Q: How does a nanobody grip a site made of short helical stretches and loops, where nonpolar side chains lie among polar groups that are costly to strip of water? The target is a DnaB-like helicase N-terminal domain-containing protein from Gordonia.

Target sequence: MSATLTVSLLAATFDASPGMIVSALTLVTPEDVRLLDAPTAECLDMVLAMAKNGDQPAPVLLNAELMRHGLYSGHRGELVKNRVLDAVTTAVPGVRVFEYASAVLAEVVRARMISAADAIAERARDGAEADAWQTFIREGAAVRMLWERLCAARGVAA

Starting nanobody: QVQLVESGGGLVQAGGSLRLSCAASGFDFAANLMAWYRQAPGKQRELVAAILGDTLMGYADFVKGRFTISRGNAKNTVYLQMNSLSVEDTAVYYCATVLLRPGRRAERYWGQGTQVTVSS

Modelled complex:
């Protein structure tokens, strides 16, 4: 059920202006989304590219672009196809694109915190002391950057 | 005015086949997703199959290759070929579309439904 936040973000882009799309996908980038849902991130890469060119990513146009770039081939391609179909059938209004971008970013922050904790714990258990410390610093900085972006979005989005 | 009119339902023995049709009007048929849903008594309406353009088709897991969605853009009609039917496929089948219009809510439209009854 909550696995649909990334799909709902994609769905909202189908009805949003190119400028709104670029703004929303600057707030939560396709690379951020990839942490949660790589097939949807593939779709959002293409959506963002189209929006930067001033093109509205209507579902049939997105479908054509994904096919033209060979992104429907193989097992991963089947997941990408399913994400496009799921997004179209979800039918999210484009005016909510920033709302969904913020919600997805919050999920990204949570997932990154968990990933950071796992990496730190693994290195602390089995790694050299200096390496474990560097992992802690590196992971903490990555989480902090995402957290700061989420805080800014919530202050500005209100 | 968006209209979706289903036909082709009926009574069929298990193992049999039916072909459903949905005639569409009042919107740009070729540009929009068309889908089939079904609702069995006491159950929620569930997606069966969807088609976007001429090349992207998706099916619910329970279809297992038994059903095929297709569209005839010249006739503004979407089809569902249903093979190897079982009693679990008994339901009212609905044609649907989702229209996205600038500055408006996404709008989902339904047909009246066509009954499919599979006897054992």
């Amino acid at each position: 059920m909550s696995a649909t936040l990334t799909v709902s973000l994609l769905a909202a882009t189908f009805d949003a202006s190119p400028g709104m799309i670029v703004s929303a996908l600057t707030l939560v980038t396709p690379e951020d989304v990839r942490l949660l849902d790589a097939p949807t991130a593939e779709c959002l890469d293409m959506v963002l590219a189209m929006a930067k060119n001033g093109d509205q990513p209507a579902p049939v146009l997105l479908n054509a672009e994904l096919m033209r770039h060979g992104l429907y081939s193989g097992h991963r391609g089947e997941l990408v196809k399913n994400r496009v179909l799921d997004a179209v059938t979800t039918a999210v209004p484009g005016v909510r694109v920033f709302e969904y971008a913020s919600a997805v970013l919050a999920e990204v922050v949570r997932a990154r915190m968990i990933s950071a904790a796992d990496a730190i714990a693994e290195r602390a258990r089995d790694g050299a002391e200096a390496d474990a410390w560097q992992t802690f610093i590196r992971e903490g900085a990555a989480v902090r950057m995402l957290w700061e972006r989420l805080c800014a979005a919530r202050g500005v989005a209100a | 005015q968006v209209q979706l009119v289903e036909s082709g339902g009926g009574l069929v023995q298990a193992g049999g086949s039916l072909r459903l049709s949905c005639a569409a009007s009042g919107f740009d048929f070729a540009a929009n997703l068309m889908a089939w849903y079904r609702q069995a008594p006491g159950k929620q309406r569930e997606l069966v199959a969807a088609i976007l353009g001429d090349t992207l088709m998706g099916y619910a897991d329970f279809v297992k290759g038994r059903f095929t969605i297709s569209r005839g853009n010249a006739k503004n009609t979407v089809y569902l070929q249903m093979n190897s039917l079982s009693v679990e496929d008994t339901a009212v089948y609905y044609c649907a579309t989702v229209l996205l219009r600038p500055g408006r809510r996404a709008e989902r439209y339904w047909g009246q439904g066509t009954q499919v009854t599979v006897s054992s």

A: In general, it must cover nonpolar surface while giving buried polar groups a partner. All structures and outcomes here are computed rather than measured, so real binding may differ. Numbering is sequential along each chain, not by an antibody scheme, and every edit is to the binder.

Q: What does T55I do in CDR2?

A: The starting design has no reliable pose, so the partners of T55 are unknown. Predicted affinity falls. The variant cannot be placed either, leaving no structural explanation.

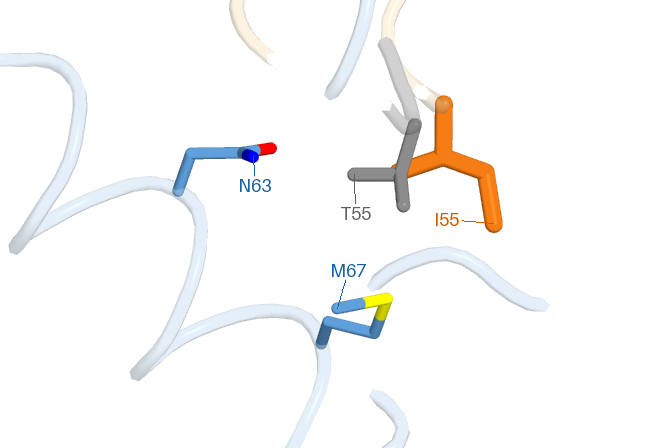
T55I near target N63 and M67, with the old side chain gray, the new one orange and target residues blue. These views use one predicted model apiece and draw its polar contacts as dashes; the text counts only contacts that most of the models share.

Q: And V98M, in CDR3?

A: The contacts of V98 are equally uncertain. The edit is predicted to weaken binding, and the longer, flexible side chain brings no settled pose.

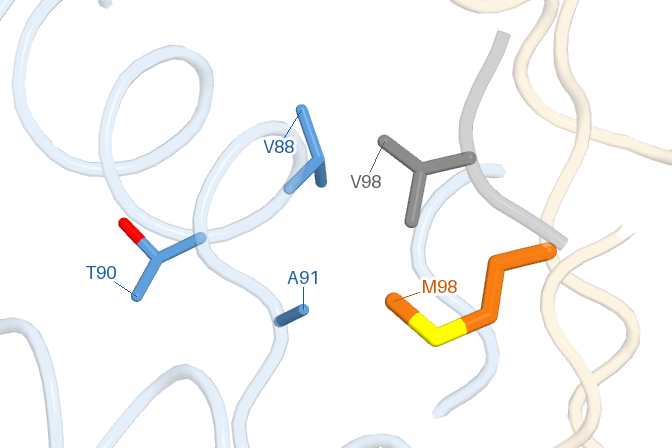
V98M with target V88, T90 and A91.

Q: What about M57L in CDR2?

A: M57 has no assignable partners. Predicted binding is reduced, the pose stays unresolved, and the starting design remains the incumbent, the best so far.

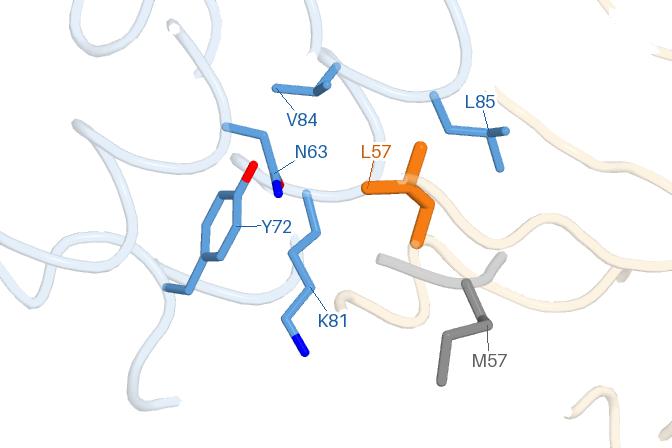
M57L with target N63, Y72, K81, V84 and L85.

Q: How does L100F in CDR3 fare?

A: What L100 touches is also unknown. Predicted affinity rises, making this variant the incumbent. A credible pose appears, with F100 against target F14, P59, V88 and A91. The broad ring probably fills this nonpolar patch better than leucine.

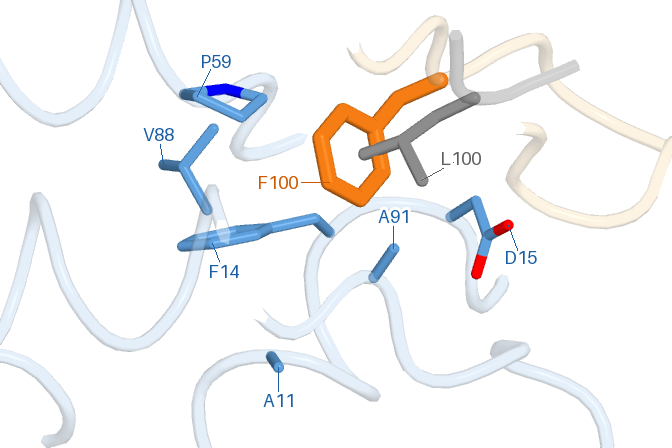
L100F with target F14, P59, V88 and A91.

Q: With F100 in place, what does L33V+R105G do?

A: L33 in CDR1 rests on target V88 and T89, while R105 in CDR3 grazes target D15. Predicted binding is greatly improved, and both edits are carried forward. V33 keeps the V88 contact, and the G105 backbone hydrogen-bonds to D15. Binder V98 gains contact with T89, while binder R108 loses a hydrogen bond to the target's T90 backbone. Smaller side chains may let the loops seat better, but neither edit can be credited alone.

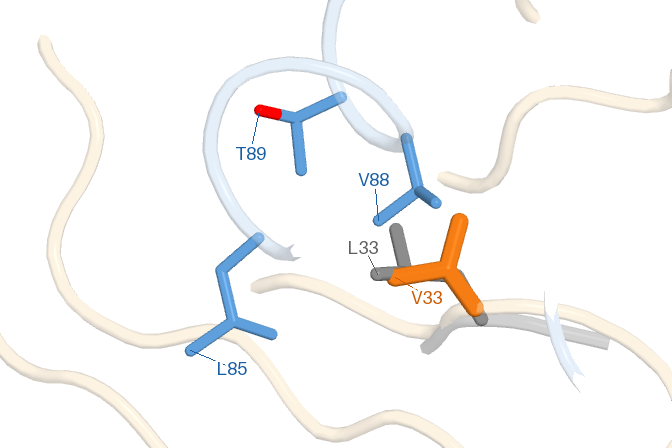
L33V with target L85, V88 and T89.

Q: What happens with L56M+R108Y?

A: L56 in CDR2 nestles among target N63, K81, V84 and L85, and R108 in CDR3 hydrogen-bonds to the target's T89 backbone. Predicted affinity falls sharply, and the pose becomes uncertain. Methionine may fit less well than branched leucine, though this pair alone cannot separate the edits.

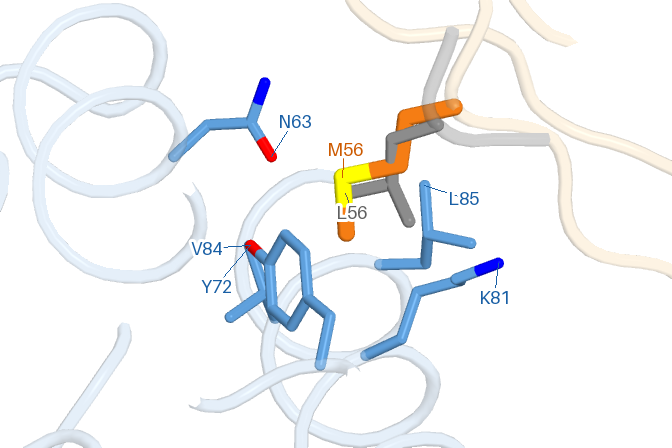
L56M with target N63, K81, V84 and L85.

Q: What does G58A do in CDR2?

A: G58 only brushes target L85. The edit is predicted to weaken binding greatly. Alanine lies more fully against L85, so the contacts do not explain the loss. The position may need glycine's small size or backbone freedom.

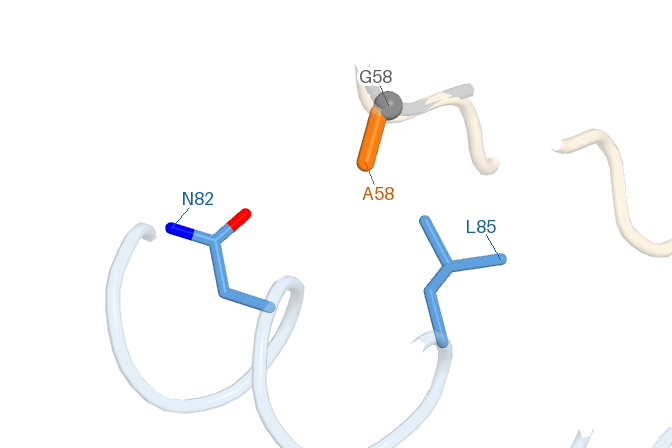
G58A with target N82 and L85.

Q: And A35D+R101K?

A: A35 in CDR1 lightly touches target T89, as R101 in CDR3 does target D15. Predicted binding is much reduced. Both light contacts persist and binder F100 gains D15, but binder V98 loses T89. Placing aspartate's charge in a possibly sheltered spot could be costly, although the lysine may contribute.

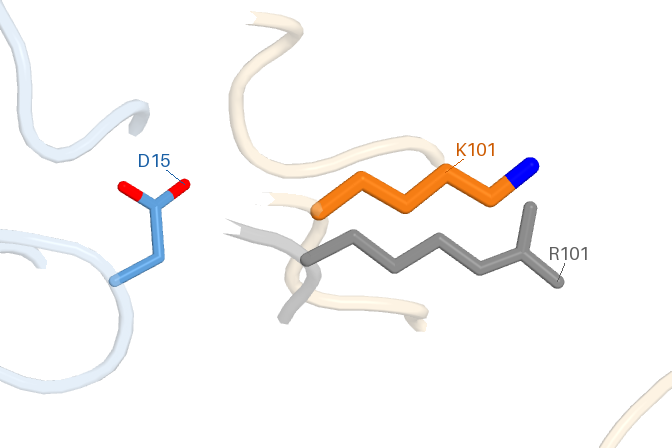
R101K with target D15.

Q: How does V33Y+V98W compare?

A: V33 sits against target V88, and V98 against target T89 and A91. Predicted affinity falls steeply, and no dependable pose remains. Two large rings may simply not fit where the valines do.

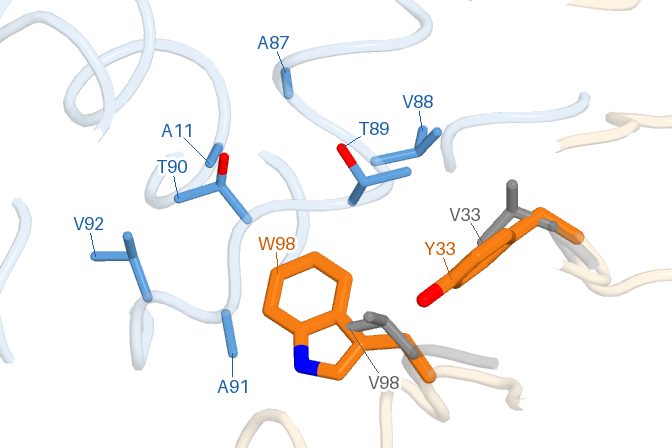
V33Y+V98W with target V88, T89, T90 and A91.

Q: What about A50F+G53K in CDR2?

A: A50 makes marginal contact with target L85 and T89, and G53 with target V60. The pair is predicted to weaken binding substantially. The binder can no longer be placed reliably, perhaps because one or both positions lack room for a large side chain.

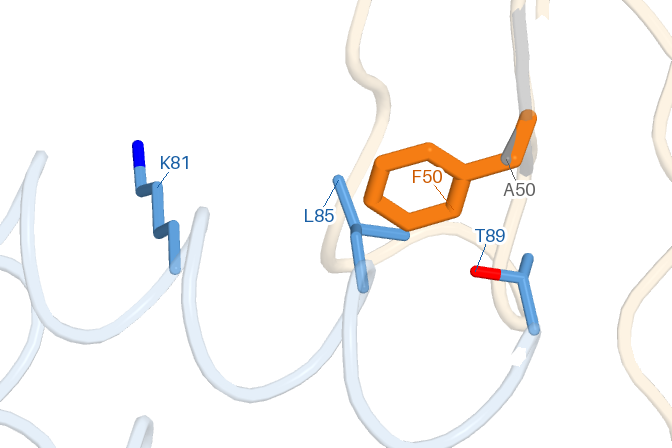
A50F, laid onto the earlier design's pose, with target K81, L85 and T89.

Q: What does V98Y+R101H do?

A: V98 leans on target T89 and A91, and R101 skims target D15. Predicted binding is greatly reduced. Y98 rests on T89 and hydrogen-bonds to its backbone but loses A91, while H101 still skims D15. Binder L47 and L52 gain target T89 and V60 respectively, yet binder R108 loses its bond to T89. Tyrosine may displace that arginine and shift the fit, though its effect is not isolated.

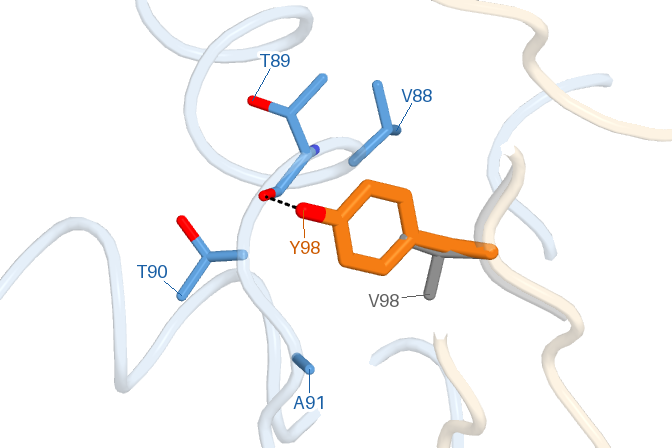
V98Y with target V88, T89, T90 and A91.

Q: And V33I+R108L?

A: V33 contacts target V88, and R108 bonds to the target's T89 backbone. Predicted affinity falls a long way, with no trustworthy pose. Leucine's side chain cannot donate that hydrogen bond, and isoleucine may crowd position 33. Either could matter.

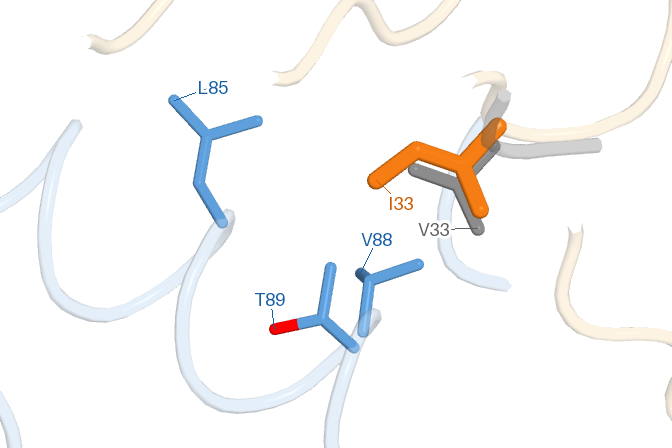
V33I with target L85, V88 and T89.

Q: How does V98S+A106M fare in CDR3?

A: V98 covers target T89 and A91. A106 also touches A91, and its backbone hydrogen-bonds to target D15. These edits are predicted to weaken binding severely, and the pose is unresolved. Serine offers less nonpolar surface, while methionine might push the loop away from D15.

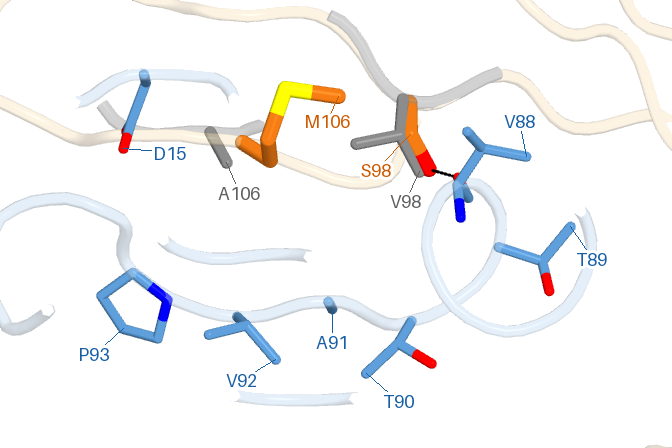
V98S+A106M with target D15, T89 and A91.

Q: What does R108Y do alone?

A: R108 donates a hydrogen bond to the target's T89 backbone. Predicted binding is essentially unchanged, so the incumbent keeps arginine. Y108 bonds to the backbones of target T89 and A91 and lies against A91, while the binder's R101 backbone gains a bond to target D15. Tyrosine seems an adequate substitute, which points to L56M as the likely liability in L56M+R108Y.

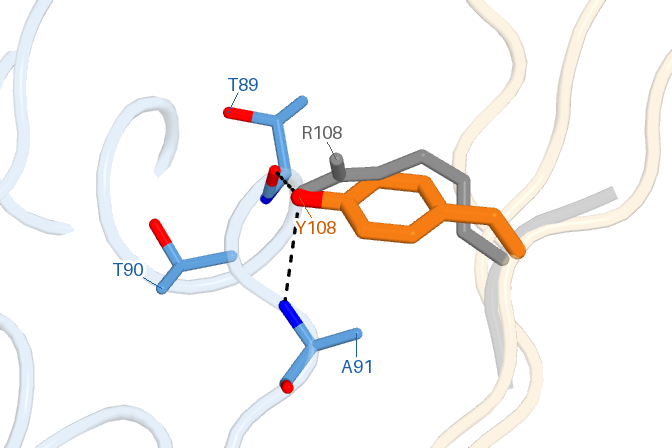
R108Y with target T89, T90 and A91.

Q: What about L56K+V98L?

A: L56 fits among target N63, K81, V84 and L85, and V98 meets target T89 and A91. Predicted affinity falls markedly, leaving no convincing pose. Lysine would bring charge to nonpolar surface beside the positive K81, and leucine may be too long at 98. Their shares are unknown.

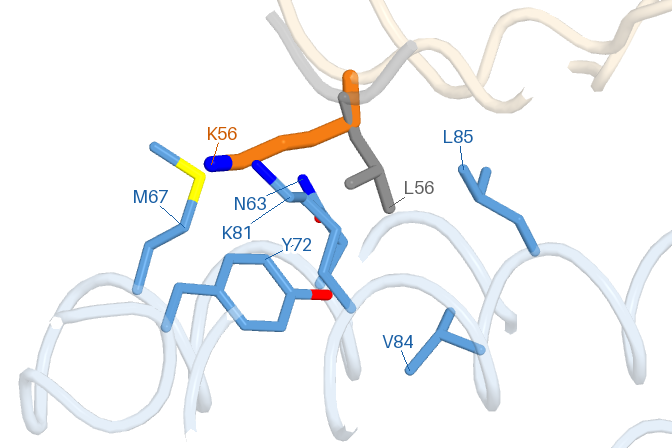
L56K with target N63, K81, V84 and L85.

Q: What does E107R do in CDR3?

A: E107 has no consistent contact with the target. The edit is predicted to strengthen binding greatly, and it joins the incumbent. R107 itself only grazes target A91, but binder L52 now meets target V60, binder F100 meets target D15, and the binder's R101 backbone hydrogen-bonds to D15. The benefit seems indirect: reversing the charge may ease the approach to acidic D15 or favor a better loop shape.

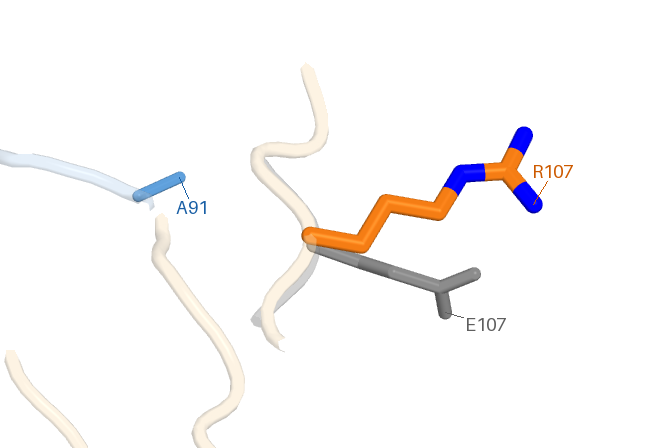
E107R with target A91.

Q: And F100Y+G103R in CDR3?

A: F100 lies against target F14, D15, P59 and V88, and G103 brushes D15. Predicted binding is reduced, so neither edit is kept. Y100 trades D15 for target A91 and hydrogen-bonds to the backbones of target A87, V88 and A91. Binder R108 gains a bond to the target's T90 backbone, but R103 finds no steady partner and binder P102 loses D15. The new bonds may not repay the cost of burying a hydroxyl, or replacing glycine may distort the loop.

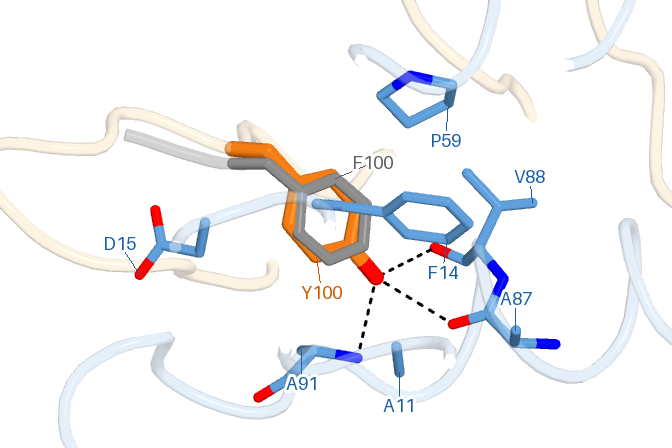
F100Y with target F14, D15, P59, A87, V88 and A91.

Q: Which design ranks highest overall?

A: The variant carrying L33V+L100F+R105G+E107R, whose predicted binding is greatly improved over the start and whose interface is confidently modelled.

Its sequence: QVQLVESGGGLVQAGGSLRLSCAASGFDFAANVMAWYRQAPGKQRELVAAILGDTLMGYADFVKGRFTISRGNAKNTVYLQMNSLSVEDTAVYYCATVLFRPGRGARRYWGQGTQVTVSS

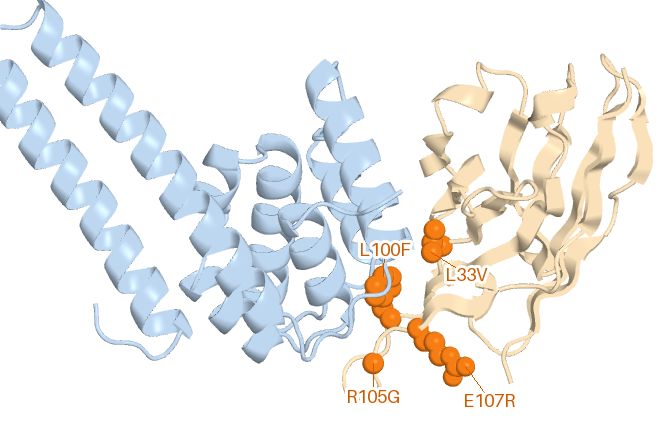
The whole final complex, with the target pale blue, the binder pale orange and side chains that differ from the start as orange spheres.

Q: What does this target want from a binder?

A: The predictions favor nonpolar side chains of closely matched size. Binder F100 covers target F14, P59 and V88, and binder L52 meets target P59, V60, N63 and V88. Binder L56 fits among target N63, K81, V84 and L85, while compact valines at binder 33 and 98 cover target V88, T89 and A91.

For the polar groups, they favor a CDR3 that offers the backbones of R101 and A106 to target D15, with binder P102 against target D15 and Q56. Arginine is preferred over glutamate at binder 107, and glycine at 105 is favored together with V33. At binder 108, either arginine or tyrosine can bond to the target's T89 backbone.

They disfavor the binder edits T55I, M57L, G58A and V98M. On the less certain evidence of paired edits, they also argue against replacing binder L56 or V98, adding bulk at 33, 50, 53 or 106, or putting charge at 35. Extra contacts alone do not ensure higher predicted affinity, so side chains should suit the space available and preserve the loop's fit around target D15.